# Side-chain replacements in a minibinder against PTS lactose transporter subunit IIA

A tyrosine sat midway along the largely helical site on the target, PTS lactose transporter subunit IIA from Oceanobacillus. The binder, a 66-residue miniprotein, laid two helices along this surface.

Target sequence: MEENQQNETPSLEASAFEIIALAGQAKSDTLVALKKVKVDEYEEARKLLKEANDLIVQASSVHLKLLSRLSENSEENLPFLVIHAEDHYSQASYSYELVSELLEIFEQKLSS

Starting binder sequence: MKKSAAELAFETKEKIFQLYKIAKDARKAVDNGDVTTEVRDKFVDQIIELEEEIDELFEEIDEQLQ

The predicted pose of the binder on its target:
Amino acid sequence: MEENQQNETPSLEASAFEIIALAGQAKSDTLVALKKVKVDEYEEARKLLKEANDLIVQASSVHLKLLSRLSENSEENLPFLVIHAEDHYSQASYSYELVSELLEIFEQKLSS
Amino acid sequence: MKKSAAELAFETKEKIFQLYKIAKDARKAVDNGDVTTEVRDKFVDQIIELEEEIDELFEEIDEQLQ
Repeated sequence: MEENQQNETPSLEASAFEIIALAGQAKSDTLVALKKVKVDEYEEARKLLKEANDLIVQASSVHLKLLSRLSENSEENLPFLVIHAEDHYSQASYSYELVSELLEIFEQKLSS
Repeated sequence: MKKSAAELAFETKEKIFQLYKIAKDARKAVDNGDVTTEVRDKFVDQIIELEEEIDELFEEIDEQLQ
């Protein structure tokens, strides 16, 4: 019995949960960064946002491979789990961009 | 009284629209020169609360998909 498919091509469910986990970790780092802005710790916030971005990039890679596989399947009954993973990814990405912008604005206006 | 995944997804979109509005208001405050530490902290707290509410809705949906 061979398990090559799992090692080389994770299931749609496994890919969706991986996106959810990575996006969730990125969102968590982003929110901690936002809390650091309240205490004027802008450099620590930037470090957390860099870590969040690395996680989003990883999620984006999984996401792109998943979309490519789904686009090749004409018998599509897209699982709600995959749609929900997309929502996690998109929301984490937006939160990252929003917090990054606000960090720069607030640092420029309030520090120094 | 449990909400469906579709109802939760709709509520999530409403919270995301609230984030868009807060981001717009924060940018207006910056453009008008109305930025103090009190204004910053108010916007930051509103964003954190909304993001935590979105996470709770996502978690509820996650639980229904298991």

All structures and binding effects were computed rather than measured, and may be mistaken. Each round made two replacements in the working design, the best binder up to that point.

Round 1. With R40L and E51T in the second helix, the binder was predicted to bind far worse than the starting design. Binder R40 had formed a salt bridge with target D40 and hydrogen bonds to Y42 and the backbone of V37 and K38. Binder E51 had paired with target K27 and hydrogen-bonded to Q91 and S95. Neither new side chain carried a charge, but the variant could not be placed reliably, leaving its contacts unknown.

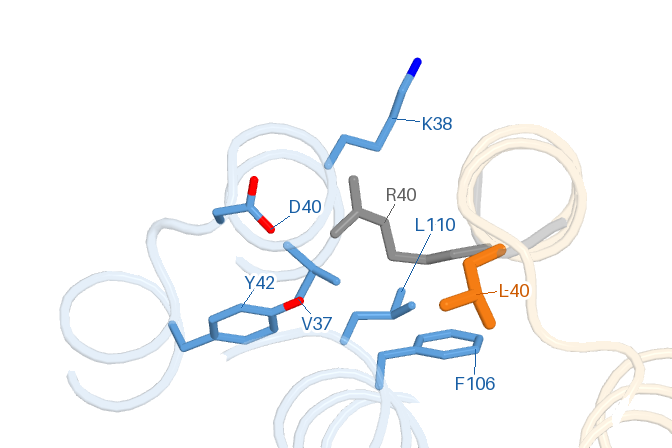
R40L, overlaid on the earlier pose near target K38, D40 and Y42, with the old side chain gray, the new one orange and target residues blue. In every panel, a dashed line is a polar contact in that particular model; the text counts only contacts that most of the models share.

Round 2. By the model's reckoning, the A23K and E51S variant was a weaker binder than the working design. In the first helix, K23 reached target L98 and formed a salt bridge with E101. The short S51 kept target L31 but lost K27, Q91 and S95. Either replacement could have been responsible, and neither was kept.

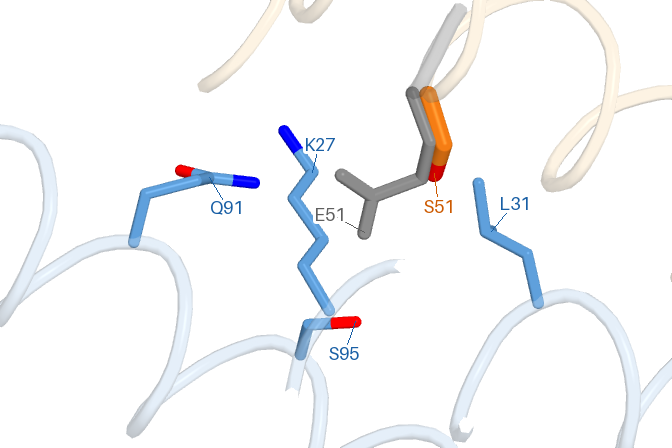
E51S beside target K27, L31, Q91 and S95.

Round 3. V35F and R40H made for a far worse predicted binder. In the binder's loop, F35 retained target F106 and K109 but lost L110. H40 touched only target F106, suggesting that histidine lacked the reach and charge to maintain the arginine's polar bonds. The starting design remained in use.

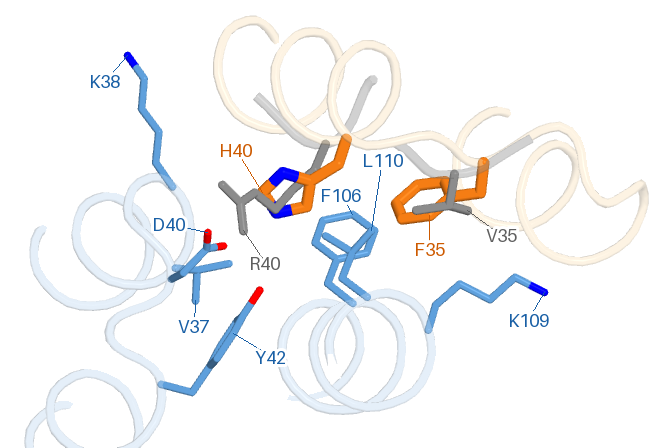
R40H and V35F near target D40, F106, K109 and L110.

Round 4. The computed affinity of the A9R and F58M variant increased. A9, early in the first helix, had made no lasting contact, whereas R9 lay against target F80 and I83 and paired with D87. On the second helix, M58 kept target H84, D87 and H88 but lost Q91. Arginine's long stem and charged tip plausibly suited this hydrophobic and acidic patch, although the round did not separate the replacements. Both entered the working design.

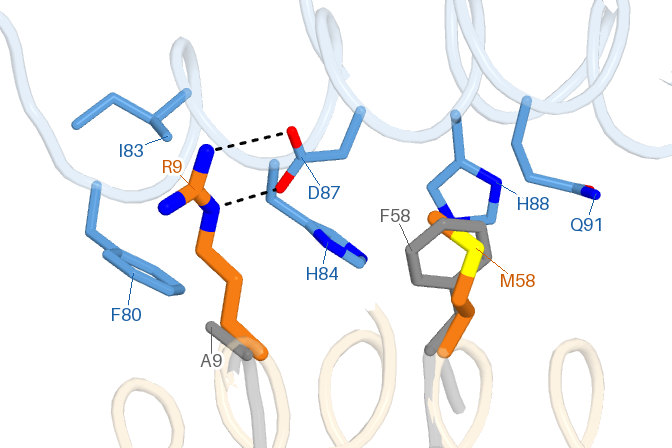
F58M and A9R with target F80, I83, H84, D87, H88 and Q91.

Round 5. With R9A and D55S in place, the binder was expected to bind worse. Restoring alanine removed the contacts with target F80, I83 and D87, while S55 in the second helix exchanged a salt bridge to target K27 for a hydrogen bond. Either lost charge pair might have mattered, and the variant was dropped.

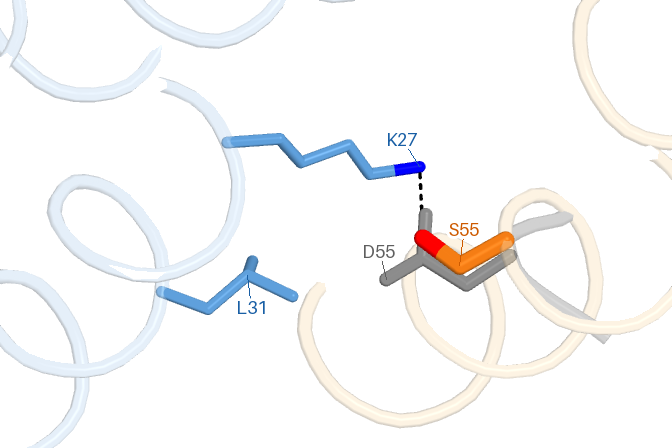
D55S beside target K27 and L31.

Round 6. The I47V and I54V variant was modelled as about equal to the working design. Both second-helix residues kept their target partners, L34 and L98 for V47 and Q91 for V54. Slightly smaller branched side chains apparently sufficed, but with no gain the isoleucines stayed.

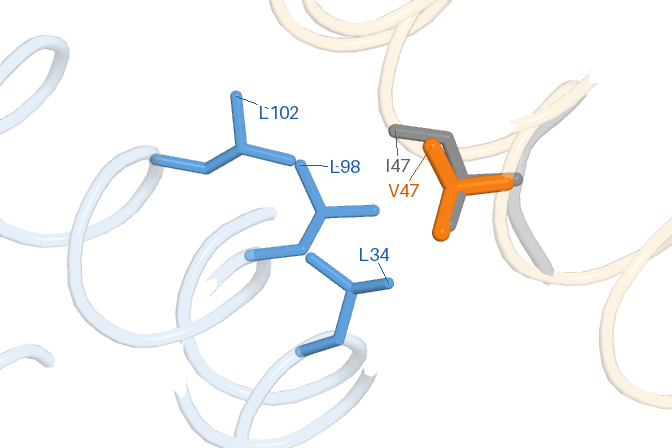
I47V among target L34, L98 and L102.

Round 7. L19V and E51T left predicted binding essentially unchanged. V19, in the first helix, only grazed target Y94 and L98, and T51 kept target L31 while losing K27, Q91 and S95. New packing by binder V30 and I48 may have compensated, but the contacts did not clearly explain the result. The polar bonds of E51 seemed dispensable here, though neither replacement was adopted.

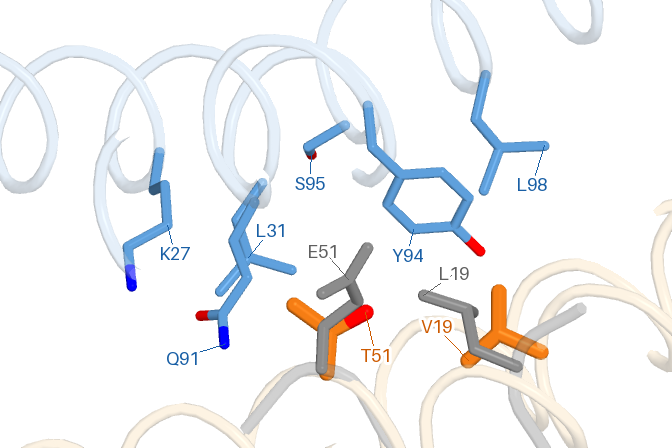
E51T and L19V with target K27, L31, Q91, Y94, S95 and L98.

Round 8. The predicted affinity of the I48P and I61F variant fell sharply. P48 kept target L34 but lost K35, and F61 met target H84 as isoleucine had. Proline lacks a backbone hydrogen-bond donor and may have distorted the second helix, although the bulkier F61 could also have contributed. The pair was discarded.

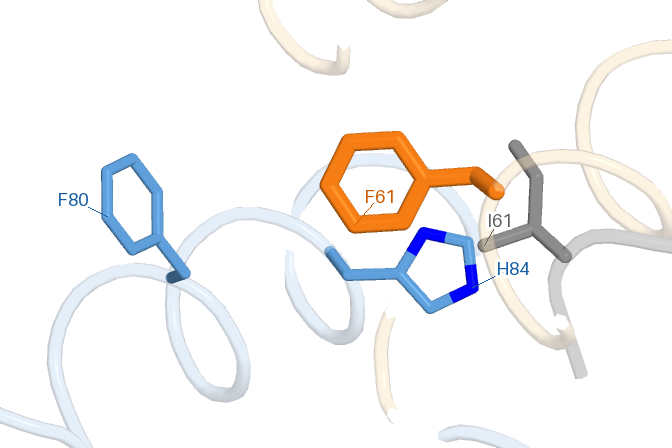
I61F beside target F80 and H84.

Round 9. Carrying R27E and R40N, the binder was predicted to bind worse and was set aside. R27, in the first helix, had paired with target E101, which a glutamate would be expected to repel, and E27 found no steady partner. The short N40 retained only target F106. Nearby, binder V35 and T37 both lost target L110, suggesting that this end of the interface had loosened.

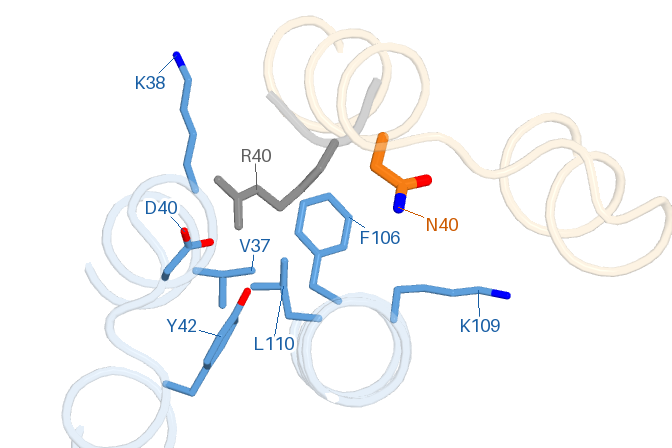
R40N near target K38, D40, Y42, F106 and L110.

Round 10. The model rated the A23L and R40W variant a weaker binder than the working design. L23 added contact with target Y94, and W40 spread over target L102, I105, F106 and L110. However, the arginine's polar bonds disappeared, and binder L19 lost target Y94 and L98. The added hydrophobic packing apparently did not offset these losses, and neither replacement was retained.

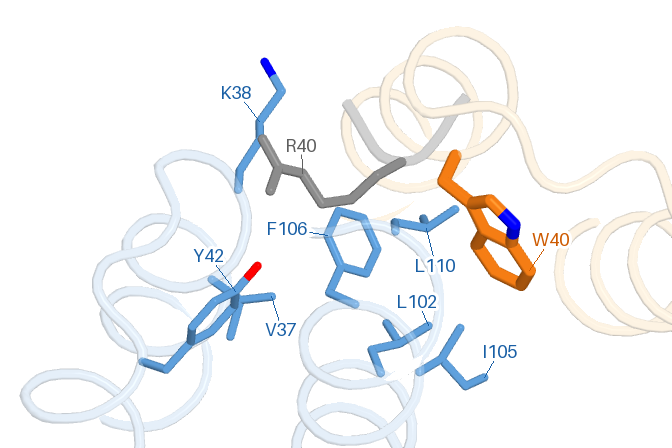
R40W against target L102, I105, F106 and L110.

Round 11. D55S and M58F made for a binder of about the same predicted strength, so the working design stood. S55 again formed a hydrogen bond to target K27 in place of the salt bridge, and F58 regained target Q91. Tolerance of D55S here pointed to R9A as the likelier cause of the decline in round 5.

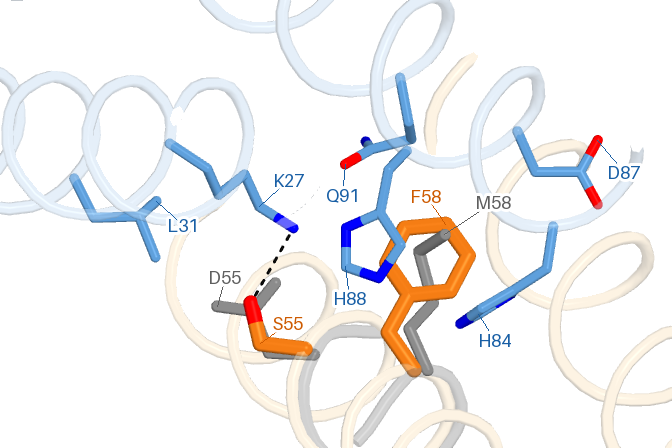
M58F and D55S with target K27, H84, D87, H88 and Q91.

Round 12. The computed affinity of the Y20K and A26F variant increased greatly. A26, late in the first helix, had scarcely reached target L102, whereas F26 rested on L102, I105 and F106. K20 met target Y94 as the tyrosine had, and binder R40 lost its hydrogen bonds to target V37 and Y42. Covering a hydrophobic patch with an aromatic ring was a plausible explanation, but neither replacement was tested alone. Both joined the working design.

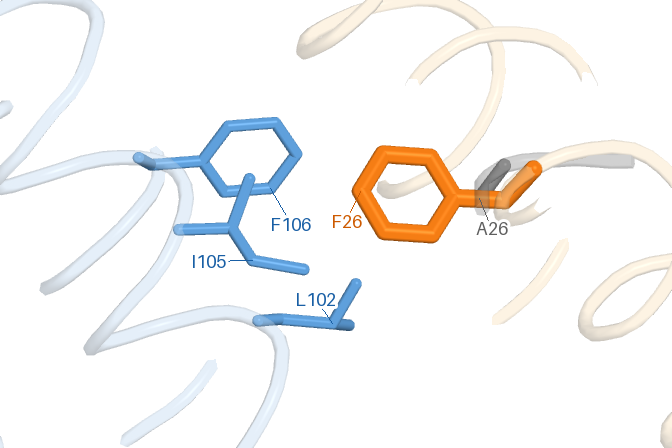
A26F against target L102, I105 and F106.

Round 13. With L19W and I54Q in place, the binder was expected to bind far worse. W19 still contacted target Y94 and L98, and Q54 kept target Q91 while adding a hydrogen bond to K27. Yet binder I16, K20 and F26 lost target Q91, Y94 and L102, respectively. The large indole may have displaced the first helix, or glutamine may have fitted poorly at position 54. The pair was rejected.

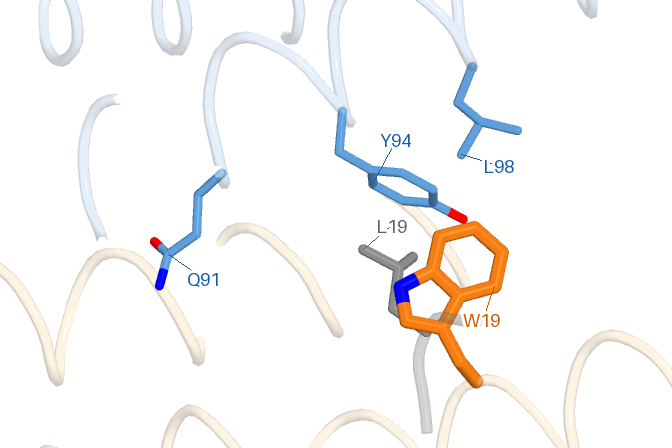
L19W beside target Q91, Y94 and L98.

Round 14. By the model's estimate, the K13R and E51D variant was a much weaker binder than the working design, which was retained. K13, in the first helix, had paired with target D87, but R13 held no stable contact. The shorter D51 kept its salt bridge to target K27 and lost L31, Q91 and S95. Preserving charge was therefore insufficient. Since round 7 had tolerated losing the same hydrogen bonds, the lost D87 or L31 contact seemed the likelier cause.

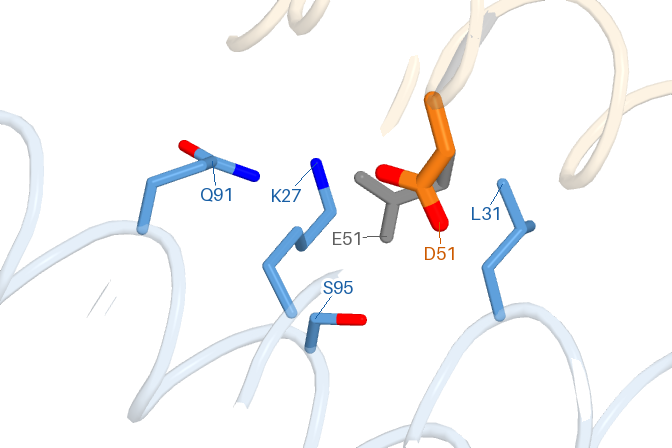
E51D with target K27, L31, Q91 and S95.

Round 15. I16V and M58F gave a binder predicted to be about unchanged, and were not carried forward. V16, in the first helix, largely withdrew from target Q91, while F58 covered the same target residues as methionine, H84, D87, H88 and Q91. Together with round 11, this suggested that either side chain served at position 58.

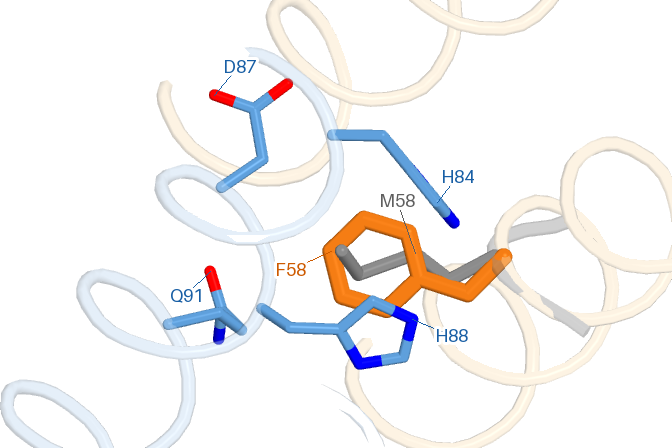
M58F against target H84, D87, H88 and Q91.

Round 16. The modelled affinity of the R9A and M58F variant decreased steeply. A9 touched target F80 but lost I83 and the salt bridge to D87, while position 58 kept its partners. Because M58F had twice been tolerated, removal of the arginine probably accounted for the drop. The working design stayed as it was.

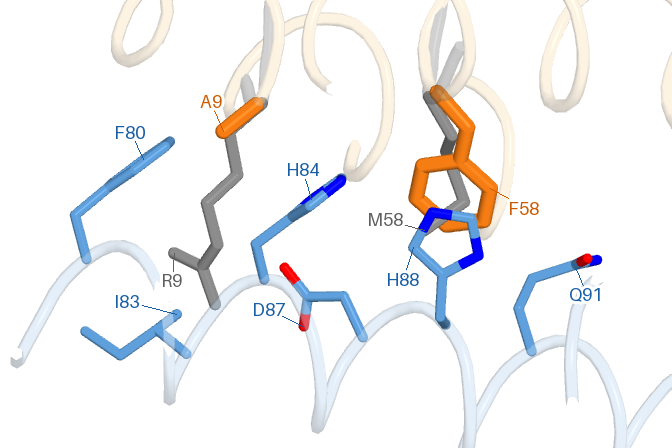
M58F and R9A with target F80, I83, H84, D87, H88 and Q91.

Round 17. With R9Q and K13I, the binder was predicted to bind far worse. Q9 hydrogen-bonded to target D87 but no longer lay against F80 or I83, and I13 made no persistent contact. Target D87 thus lost both positive partners, for which a neutral hydrogen bond appeared a poor substitute. Neither replacement was kept.

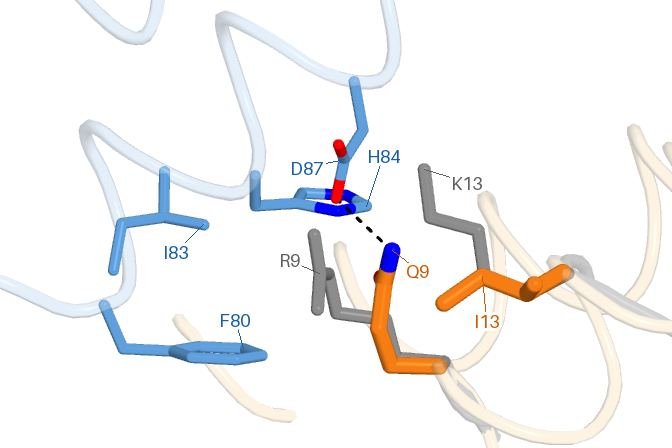
R9Q and K13I near target F80, I83, H84 and D87.

The best design overall came from round 12 and carried A9R, Y20K, A26F and F58M. It was predicted to bind far better than the starting design, with a confidently modelled interface.

Final binder sequence: MKKSAAELRFETKEKIFQLKKIAKDFRKAVDNGDVTTEVRDKFVDQIIELEEEIDELMEEIDEQLQ

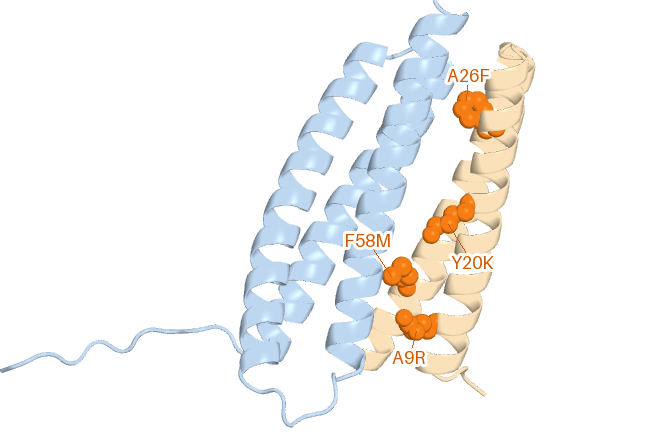
The whole final complex, with the target pale blue, the binder pale orange and the side chains that differ from the start as orange spheres.

The predictions favored a binder with charged anchors at both ends of the site. At one end, binder R9 and K13 paired with target D87, and R9 also covered F80 and I83. At the other, binder R40 engaged target D40 and the K38 backbone, while binder F26, introduced together with K20, covered target L102, I105 and F106. Binder R27 supplied a positive partner for target E101.

Binder position 58 accepted methionine or phenylalanine, positions 16, 19, 47 and 54 accepted valine, and position 55 accepted serine. Position 51 gave mixed results, leaving glutamate the safest choice. Although all the evidence came from paired replacements, every variant that removed binder R9, K13 or R40 was predicted to bind worse. More tentatively, the predictions argued against proline within the second helix, an acid at position 27, and tryptophan at 19 combined with glutamine at 54.